User: The target is phosphoenolpyruvate–glycerone phosphotransferase, possibly a single domain of it: MDTGDSTVGIVLVSHSRKLAEGLRDLVAQLGSAGGRVFCAGGTDDDGIGTSYDRVSEAVAAADAGAGVVVLPDIGSAVLTARMVLEDLDRADALVVDAPFVEGAVAAAVTAATGGALSAVAEAAREARGQPKFPS

The starting binder is a nanobody: QVQLVESGGGLVRPGGSLRLSCAASGSTSGIGIYGWYRQAPGKQRELVARITSRDRTKYADSVKGRFTISRDNAKNAVYLQMNSLKPEDTAVYYCNALDTTIDFREYWGQGTQVTVSS

This is the structural model for those sequences.
């Protein structure tokens, strides 16, 4: 199957290392195998917070040439992720405003099926419109 | 809860040097990023230099090779060594700090004037 040379990378940014890792593990178990999901959680000393350096390293690791979608959870994770991507200044690395859990699942599934960067980012954003309790 | 106080600004001739200092006080243990920004009259505030808790640095292209940001954790201080100053470097320079251990907090100093003139 020829779906291209590389897959969109996904970076999960959280104030908690364990939360980011747990979400990666959840995504790996719920979806088909595949997707390039990387984590940047906690401060440099594994406290509650965000590390610029961990986010920067995860973005670099996630980049296989098809672009990177960055999904932050809350607060300074959003601002740190934006700062890292502004410093990187690449059109193919995006911070996406999406629900952390639902967006990560949608992005990973779309990336695993060979979706391009814009499709992966849009899938994550659209997760916001998916109610848990359909009428 | 974090207070930033800049010092070291002043008047200098082109080609000269200045060292700016920023003393941080209060609840500083959560600060993950320090930075220096500047704003010239009629212009937008721009990043000059930034330093992380692992001493990773970022510089504006206009100052690379001439300016050096550094920090001293024991003194809760951040420095900007400015060499080979040009008239274009004339601006108010602001210290900035980002607390990344709780809900986002961004702190700014009051600024210090740097004037590069014959």
């Amino acid at each position: 199957m020829d779906t291209g040379d590389s897959t969109v990378g996904i970076v999960l940014v959280s104030h908690s290392r364990k939360l980011a890792e747990g979400l990666r593990d959840l995504v790996a178990q719920l979806g088909s195998a595949g997707g390039r999901v990387f984590c940047a959680g906690g401060t440099d000393d594994d406290g509650i917070g965000t590390s610029y350096d961990r986010v920067s390293e995860a973005v670099a690791a996630a980049d296989a040439g098809a672009g990177v979608v960055v999904l932050p959870d809350i607060g300074s994770a959003v601002l740190t992720a934006r700062m890292v991507l502004e410093d990187l200044d690449r059109a193919d690395a995006l911070v996406v405003d999406a629900p952390f859990v639902e967006g990560a699942v949608a992005a990973a599934v779309t990336a695993a099926t060979g979706g391009a960067l814009s499709a992966v980012a849009e899938a994550a954003r659209e997760a916001r419109g998916q109610p848990k309790f359909p009428s | 809860q974090v207070q930033l106080v800049e010092s070291g600004g002043g008047l200098v001739r082109p080609g000269g040097s200045l060292r700016l200092s920023c003393a941080a006080s209060g609840s500083t243990s959560g600060i993950g990023i320090y930075g220096w920004y500047r704003q010239a009259p009629g212009k937008q505030r721009e990043l000059v230099a930034r330093i992380t808790s692992r001493d990773r640095t970022k510089y504006a292209d206009s100052v690379k090779g001439r300016f050096t940001i550094s920090r001293d954790n024991a003194k809760n201080a951040v420095y900007l060594q400015m060499n080979s100053l040009k008239p274009e470097d004339t601006a108010v320079y602001y210290c900035n700090a980002l607390d990344t251990t709780i809900d986002f907090r961004e702190y700014w100093g009051q600024g210090t004037q740097v004037t590069v003139s014959s």

Where do they meet?

Advisor: On a patch of helices and loops. The nanobody's CDR2 faces the target's Y52 and acidic D44, D53, E57 and D87. CDR1 touches target Y52 and M83, while CDR3 reaches target T50, S76, L79 and M83. Numbering is sequential along each chain, not an antibody scheme.

Every structure and outcome here is a computed prediction, not a measurement. Each mutant is compared with the baseline, the best design up to that point.

User: What does T52N do in the nanobody's CDR2?

Advisor: Computed binding falls sharply. Threonine lies against target Y52 and D53 and hydrogen-bonds to D53. Asparagine can also donate hydrogen bonds, but the mutant has no reliably predicted pose, so its contacts offer no explanation.

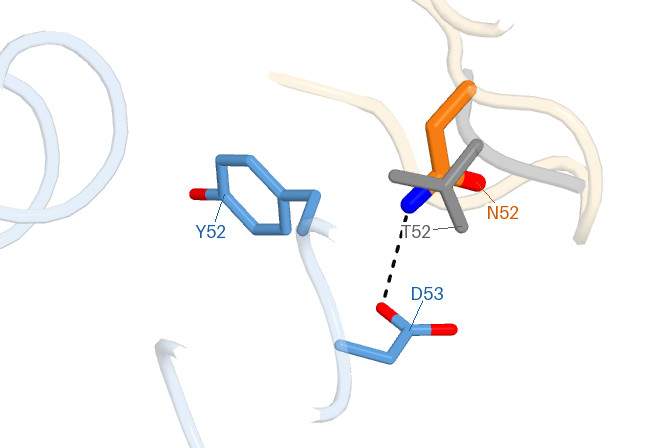
T52N beside target Y52 and D53, with the old side chain gray, the new one orange and target residues blue. These views use one predicted model apiece and draw its polar contacts as dashes; a bond that most other predictions lack is treated as absent in the text.

User: And R54H, in the same loop?

Advisor: The calculation strongly disfavors it. The binder's arginine forms salt bridges with target D44 and E57, despite lying near the target's own R54. Histidine is shorter and mostly neutral, so it probably serves those acids poorly, though the mutant's pose is too uncertain to tell.

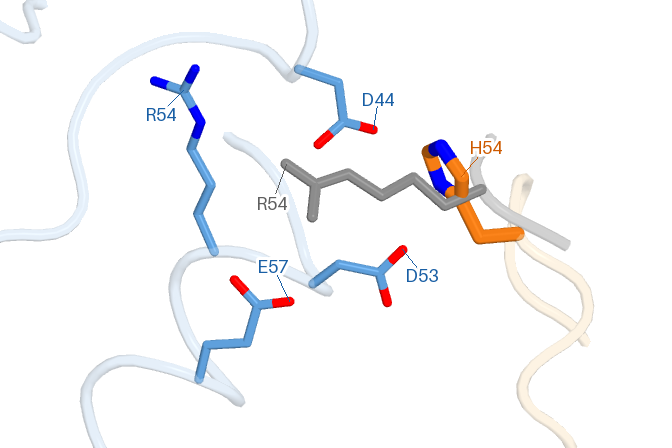
R54H with target D44, D53, R54 and E57.

User: What about F104G in CDR3?

Advisor: Computed binding goes up a great deal. Phenylalanine rests on target S76 and L79, which glycine only grazes. Meanwhile, binder L98 gains contact with target L79, and binder R50 with target Y52 and D87. Removing the ring may let the nanobody settle closer, or glycine's flexibility may suit the loop. F104G enters the baseline.

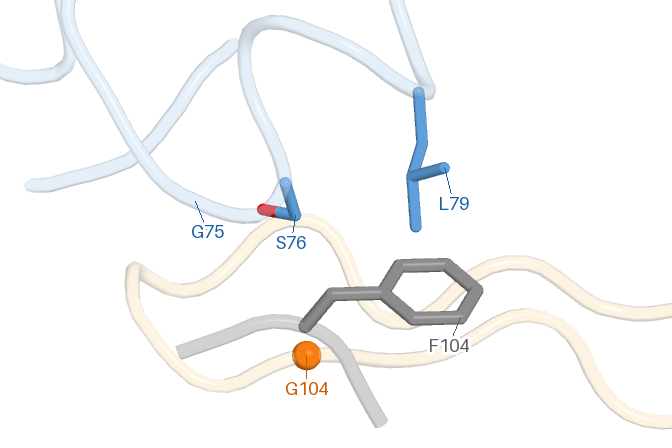
F104G with target G75, S76 and L79.

User: How does L98R fare in CDR3?

Advisor: It is heavily disfavored by the calculation. Leucine covers target L79, T80 and M83, whereas arginine keeps only M83. Binder R50 and K58 also lose some of their contacts around target D87. A charged side chain seems a poor match for this largely nonpolar surface.

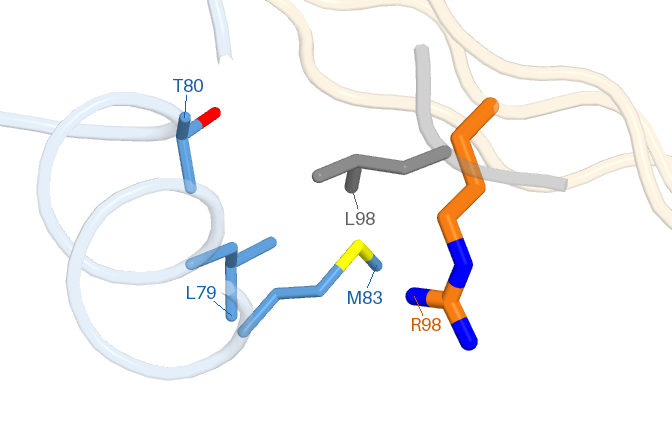
L98R with target L79, T80 and M83.

User: What happens with I102P, also in CDR3?

Advisor: Computed binding goes up. Proline gives up isoleucine's contact with target I74, but stays against target H15 and I48 and keeps the backbone hydrogen bond to S76. No added contact explains the gain; the ring may hold the loop in a suitable shape. The baseline now carries F104G and I102P.

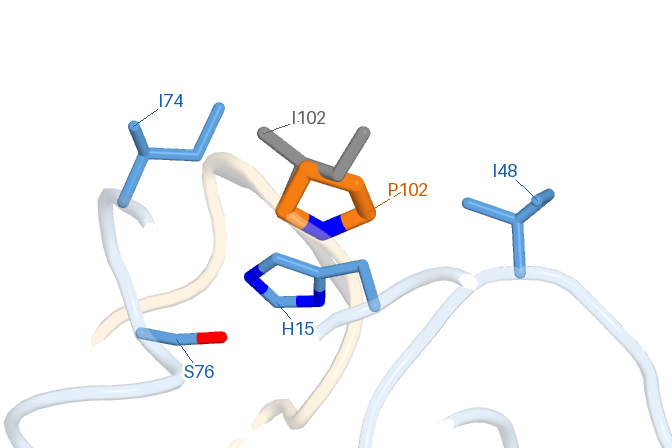
I102P with target H15, I48, I74 and S76.

User: Back in CDR2, what does T52D do?

Advisor: It sends computed binding far down. The hydrogen bond to target D53 gives way to a negative charge close to target D44 and D53, and binder R54 loses its salt bridge to target E57. Repulsion from the acidic patch is the likely cause.

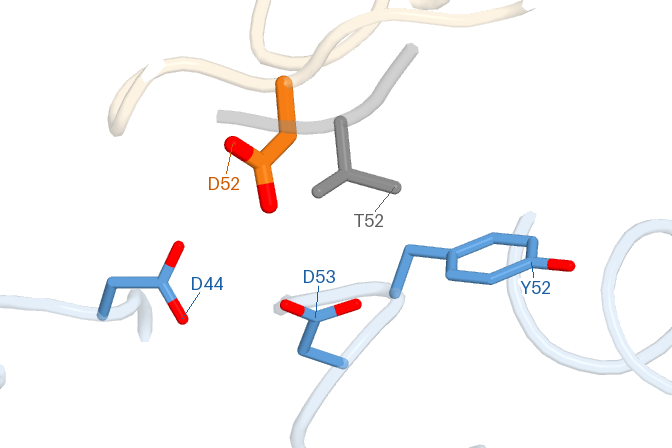
T52D with target D44, Y52 and D53.

User: What is R54H like on the current baseline?

Advisor: Computed binding goes down. This time there is a pose to read: histidine touches and hydrogen-bonds to target D44, but arginine's salt bridges to target D44 and E57 are gone. That suggests a long, positive side chain suits the position.

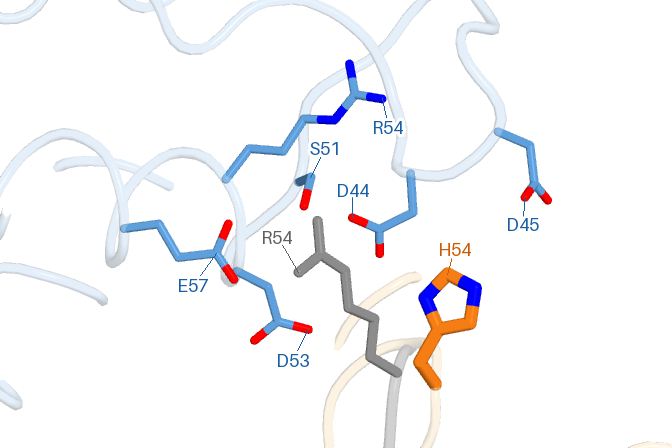
R54H with target D44, D45, S51, D53, R54 and E57.

User: And T52K?

Advisor: Computed binding stays about level. Lysine still touches target Y52 and forms a salt bridge with D53, but binder R54 loses its own bridge to target D44. The gain and loss may cancel, and the baseline keeps threonine.

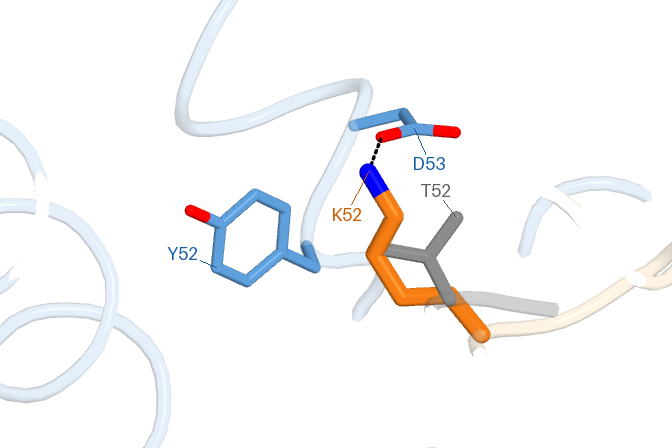
T52K with target Y52 and D53.

User: What about R105M in CDR3?

Advisor: The calculation has no real preference. Arginine and methionine both just brush target L79, so this side chain appears to contribute little. The substitution is not carried forward.

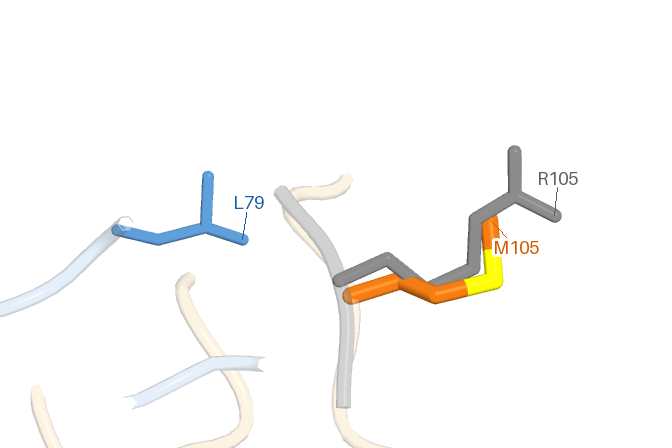
R105M with target L79.

User: How does I33D do in CDR1?

Advisor: Computed binding drops steeply. Isoleucine spans target Y52 and M83, while aspartate retains only Y52, and binder L98 comes off target L79. New contacts form, including binder Y37 and L47 with target D87, without making up the loss. The likely problem is a charge where nonpolar packing is needed.

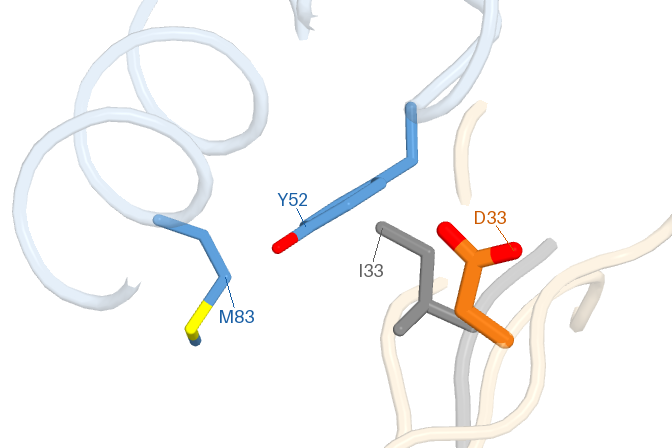
I33D with target Y52 and M83.

User: And G104A, in CDR3?

Advisor: The calculation disfavors it by a wide margin. Alanine presses on target G75 and S76, and the loop's hydrogen bonds rearrange. Binder T100 and T101 gain backbone bonds to target H15, but T100 loses a bond to target T50, and binder P102 loses its backbone bond to target S76. Since phenylalanine also ranks far below glycine, even a methyl group may be too much here.

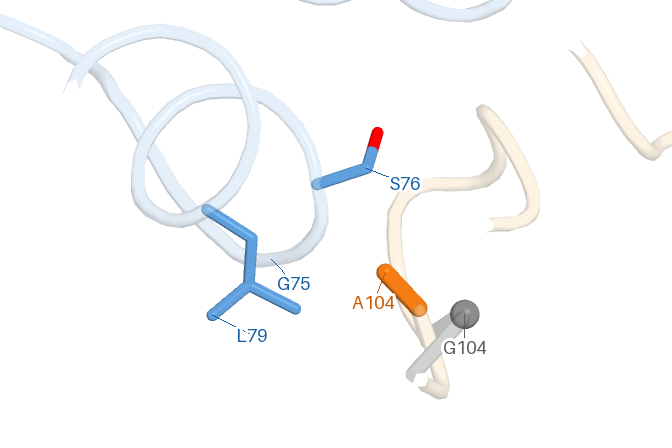
G104A with target G75, S76 and L79.

User: What does T101S do in that loop?

Advisor: It leaves computed binding essentially unchanged. Either residue hydrogen-bonds to target S76 through its backbone, so threonine's methyl group seems dispensable. The baseline stays as it is.

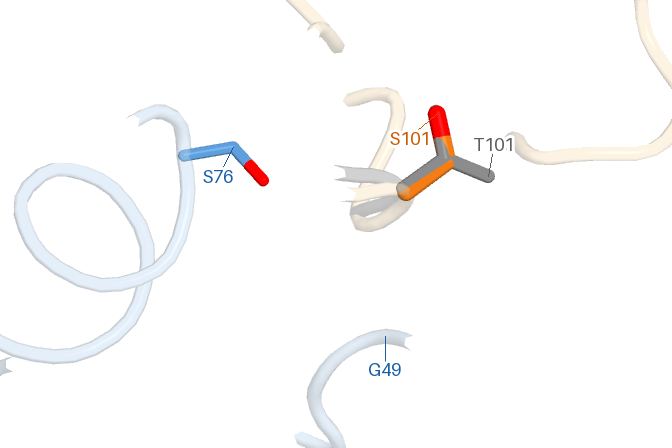
T101S with target G49 and S76.

User: And next door, P102H?

Advisor: Computed binding goes down markedly. Histidine keeps the contact with target I48 and the backbone bond to S76, but trades packing against target H15 for a backbone hydrogen bond to it. Binder L98 also leaves target T80. With proline and isoleucine both ranking higher, nonpolar packing at H15 may matter, though these shifts are modest for so large a drop.

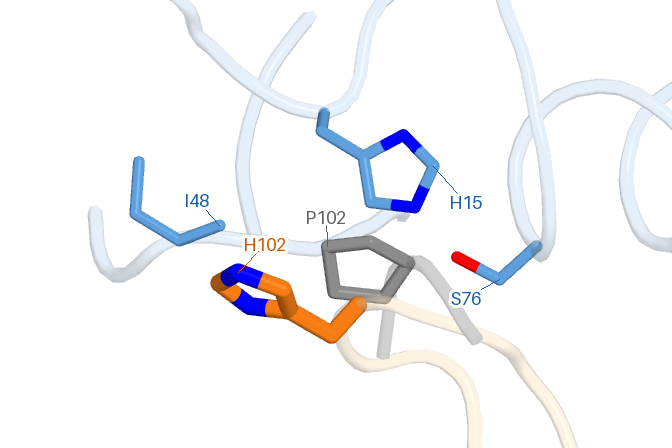
P102H with target H15, I48 and S76.

User: How about T101Q?

Advisor: It is neither favored nor disfavored, and is not kept. The backbone bond to target S76 persists with glutamine, as with serine, which suggests that this position works through its main chain.

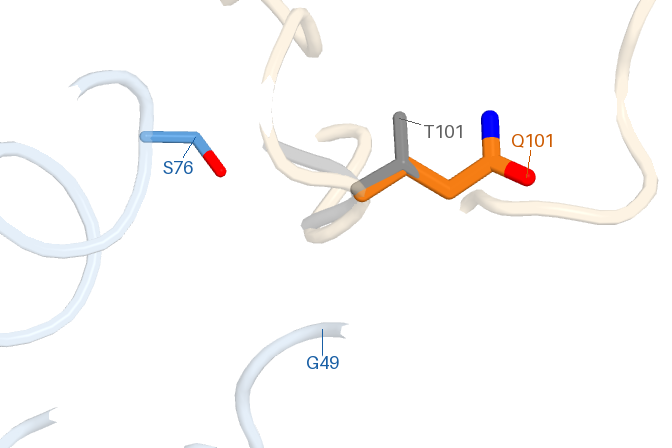
T101Q with target G49 and S76.

User: What happens with T52M in CDR2?

Advisor: Computed binding hardly moves, so threonine stays. Methionine touches target Y52 but loses the hydrogen bond to D53, which therefore seems replaceable. Binder R54 swaps its salt bridge with target D44 for a bond to that residue's backbone, and binder K58 gains contact with target Y52, perhaps compensating.

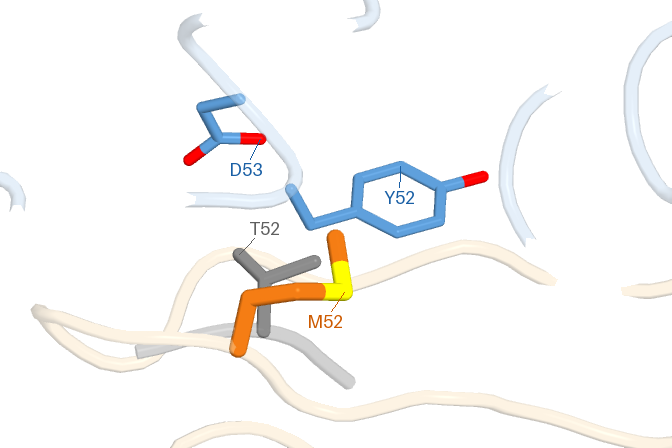
T52M with target Y52 and D53.

User: And T52I?

Advisor: This one is disfavored by the calculation. Isoleucine keeps target Y52 but not D53, and binder R54 loses its salt bridge to target D44 and its packing on D44 and D53. Gains elsewhere, including a salt bridge from binder R50 to target E86, do not offset this. A branched side chain may adapt less readily than methionine.

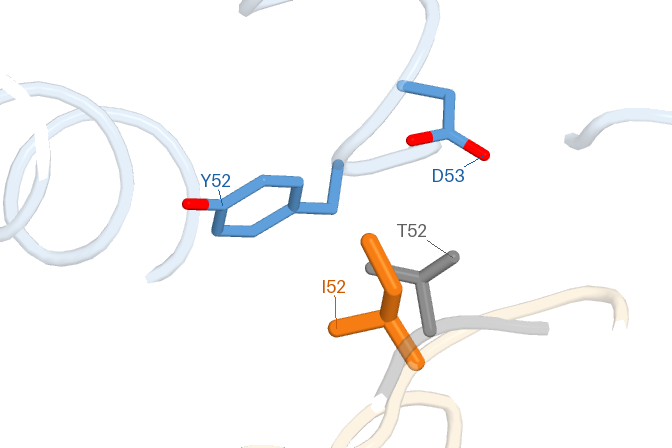
T52I with target Y52 and D53.

User: What about T52V?

Advisor: Computed binding declines. Valine has threonine's shape without the hydroxyl, and it keeps target Y52 while losing the bond to D53. Binder R54 also loses its salt bridge to target E57. A short, branched residue seems to need that hydroxyl here, whereas long, flexible lysine and methionine manage without it.

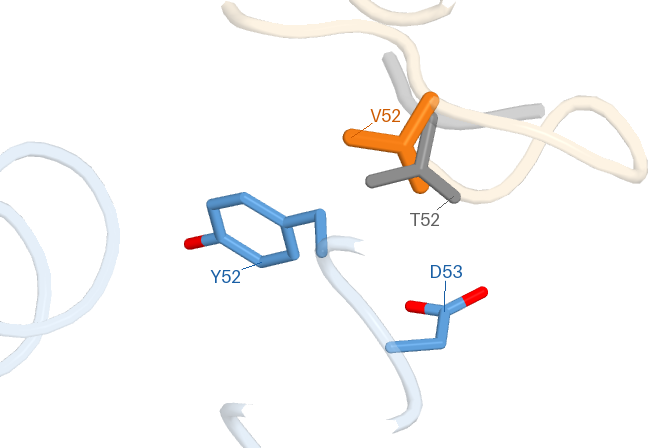
T52V with target Y52 and D53.

User: What does E106Y do in CDR3?

Advisor: There is no clear change in computed binding. Tyrosine lies against target L79 and M83, which glutamate scarcely reaches, but the added contact brings no evident benefit. The baseline keeps glutamate.

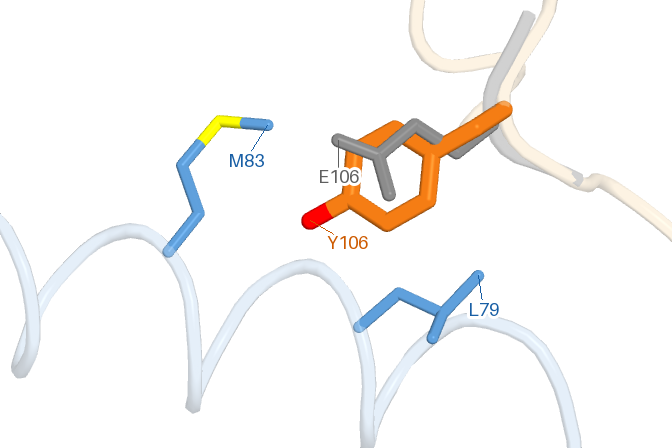
E106Y with target L79 and M83.

User: Which design comes out best overall?

Advisor: The nanobody carrying F104G and I102P, which has a confidently predicted interface and computed binding far above the start: QVQLVESGGGLVRPGGSLRLSCAASGSTSGIGIYGWYRQAPGKQRELVARITSRDRTKYADSVKGRFTISRDNAKNAVYLQMNSLKPEDTAVYYCNALDTTPDGREYWGQGTQVTVSS

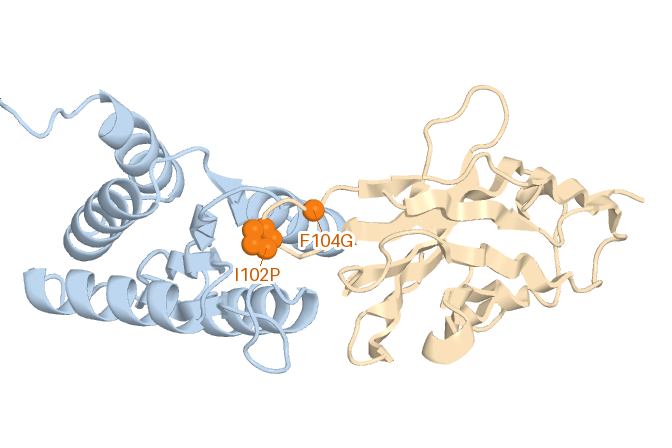
The whole final complex, with the target pale blue, the binder pale orange and side chains that differ from the start as orange spheres.

User: So what does this target want from a binder?

Advisor: At the target's acidic patch of D44, D53 and E57, the predictions favor positive charge and a suitable hydrogen-bond donor. Binder position 54 prefers arginine to histidine. Position 52 takes threonine, with lysine or methionine about equal, while isoleucine and valine are disfavored, and aspartate and asparagine strongly so. Binder R50, S53, R56 and K58 add polar contacts with these acids and target D87, but their individual worth is untested.

Over target Y52, L79, T80 and M83, the predictions favor nonpolar residues, isoleucine at binder 33 and leucine at 98, over the charged replacements tried.

In CDR3, they favor a loop whose backbone hydrogen-bonds to target T50 and S76, with proline at binder 102 against target H15 and I48, and glycine at 104. Binder positions 101, 105 and 106 tolerate the substitutions tried. The changes they most clearly warn against in this loop are charge at 98, histidine at 102, and a side chain at 104, even one as small as alanine's.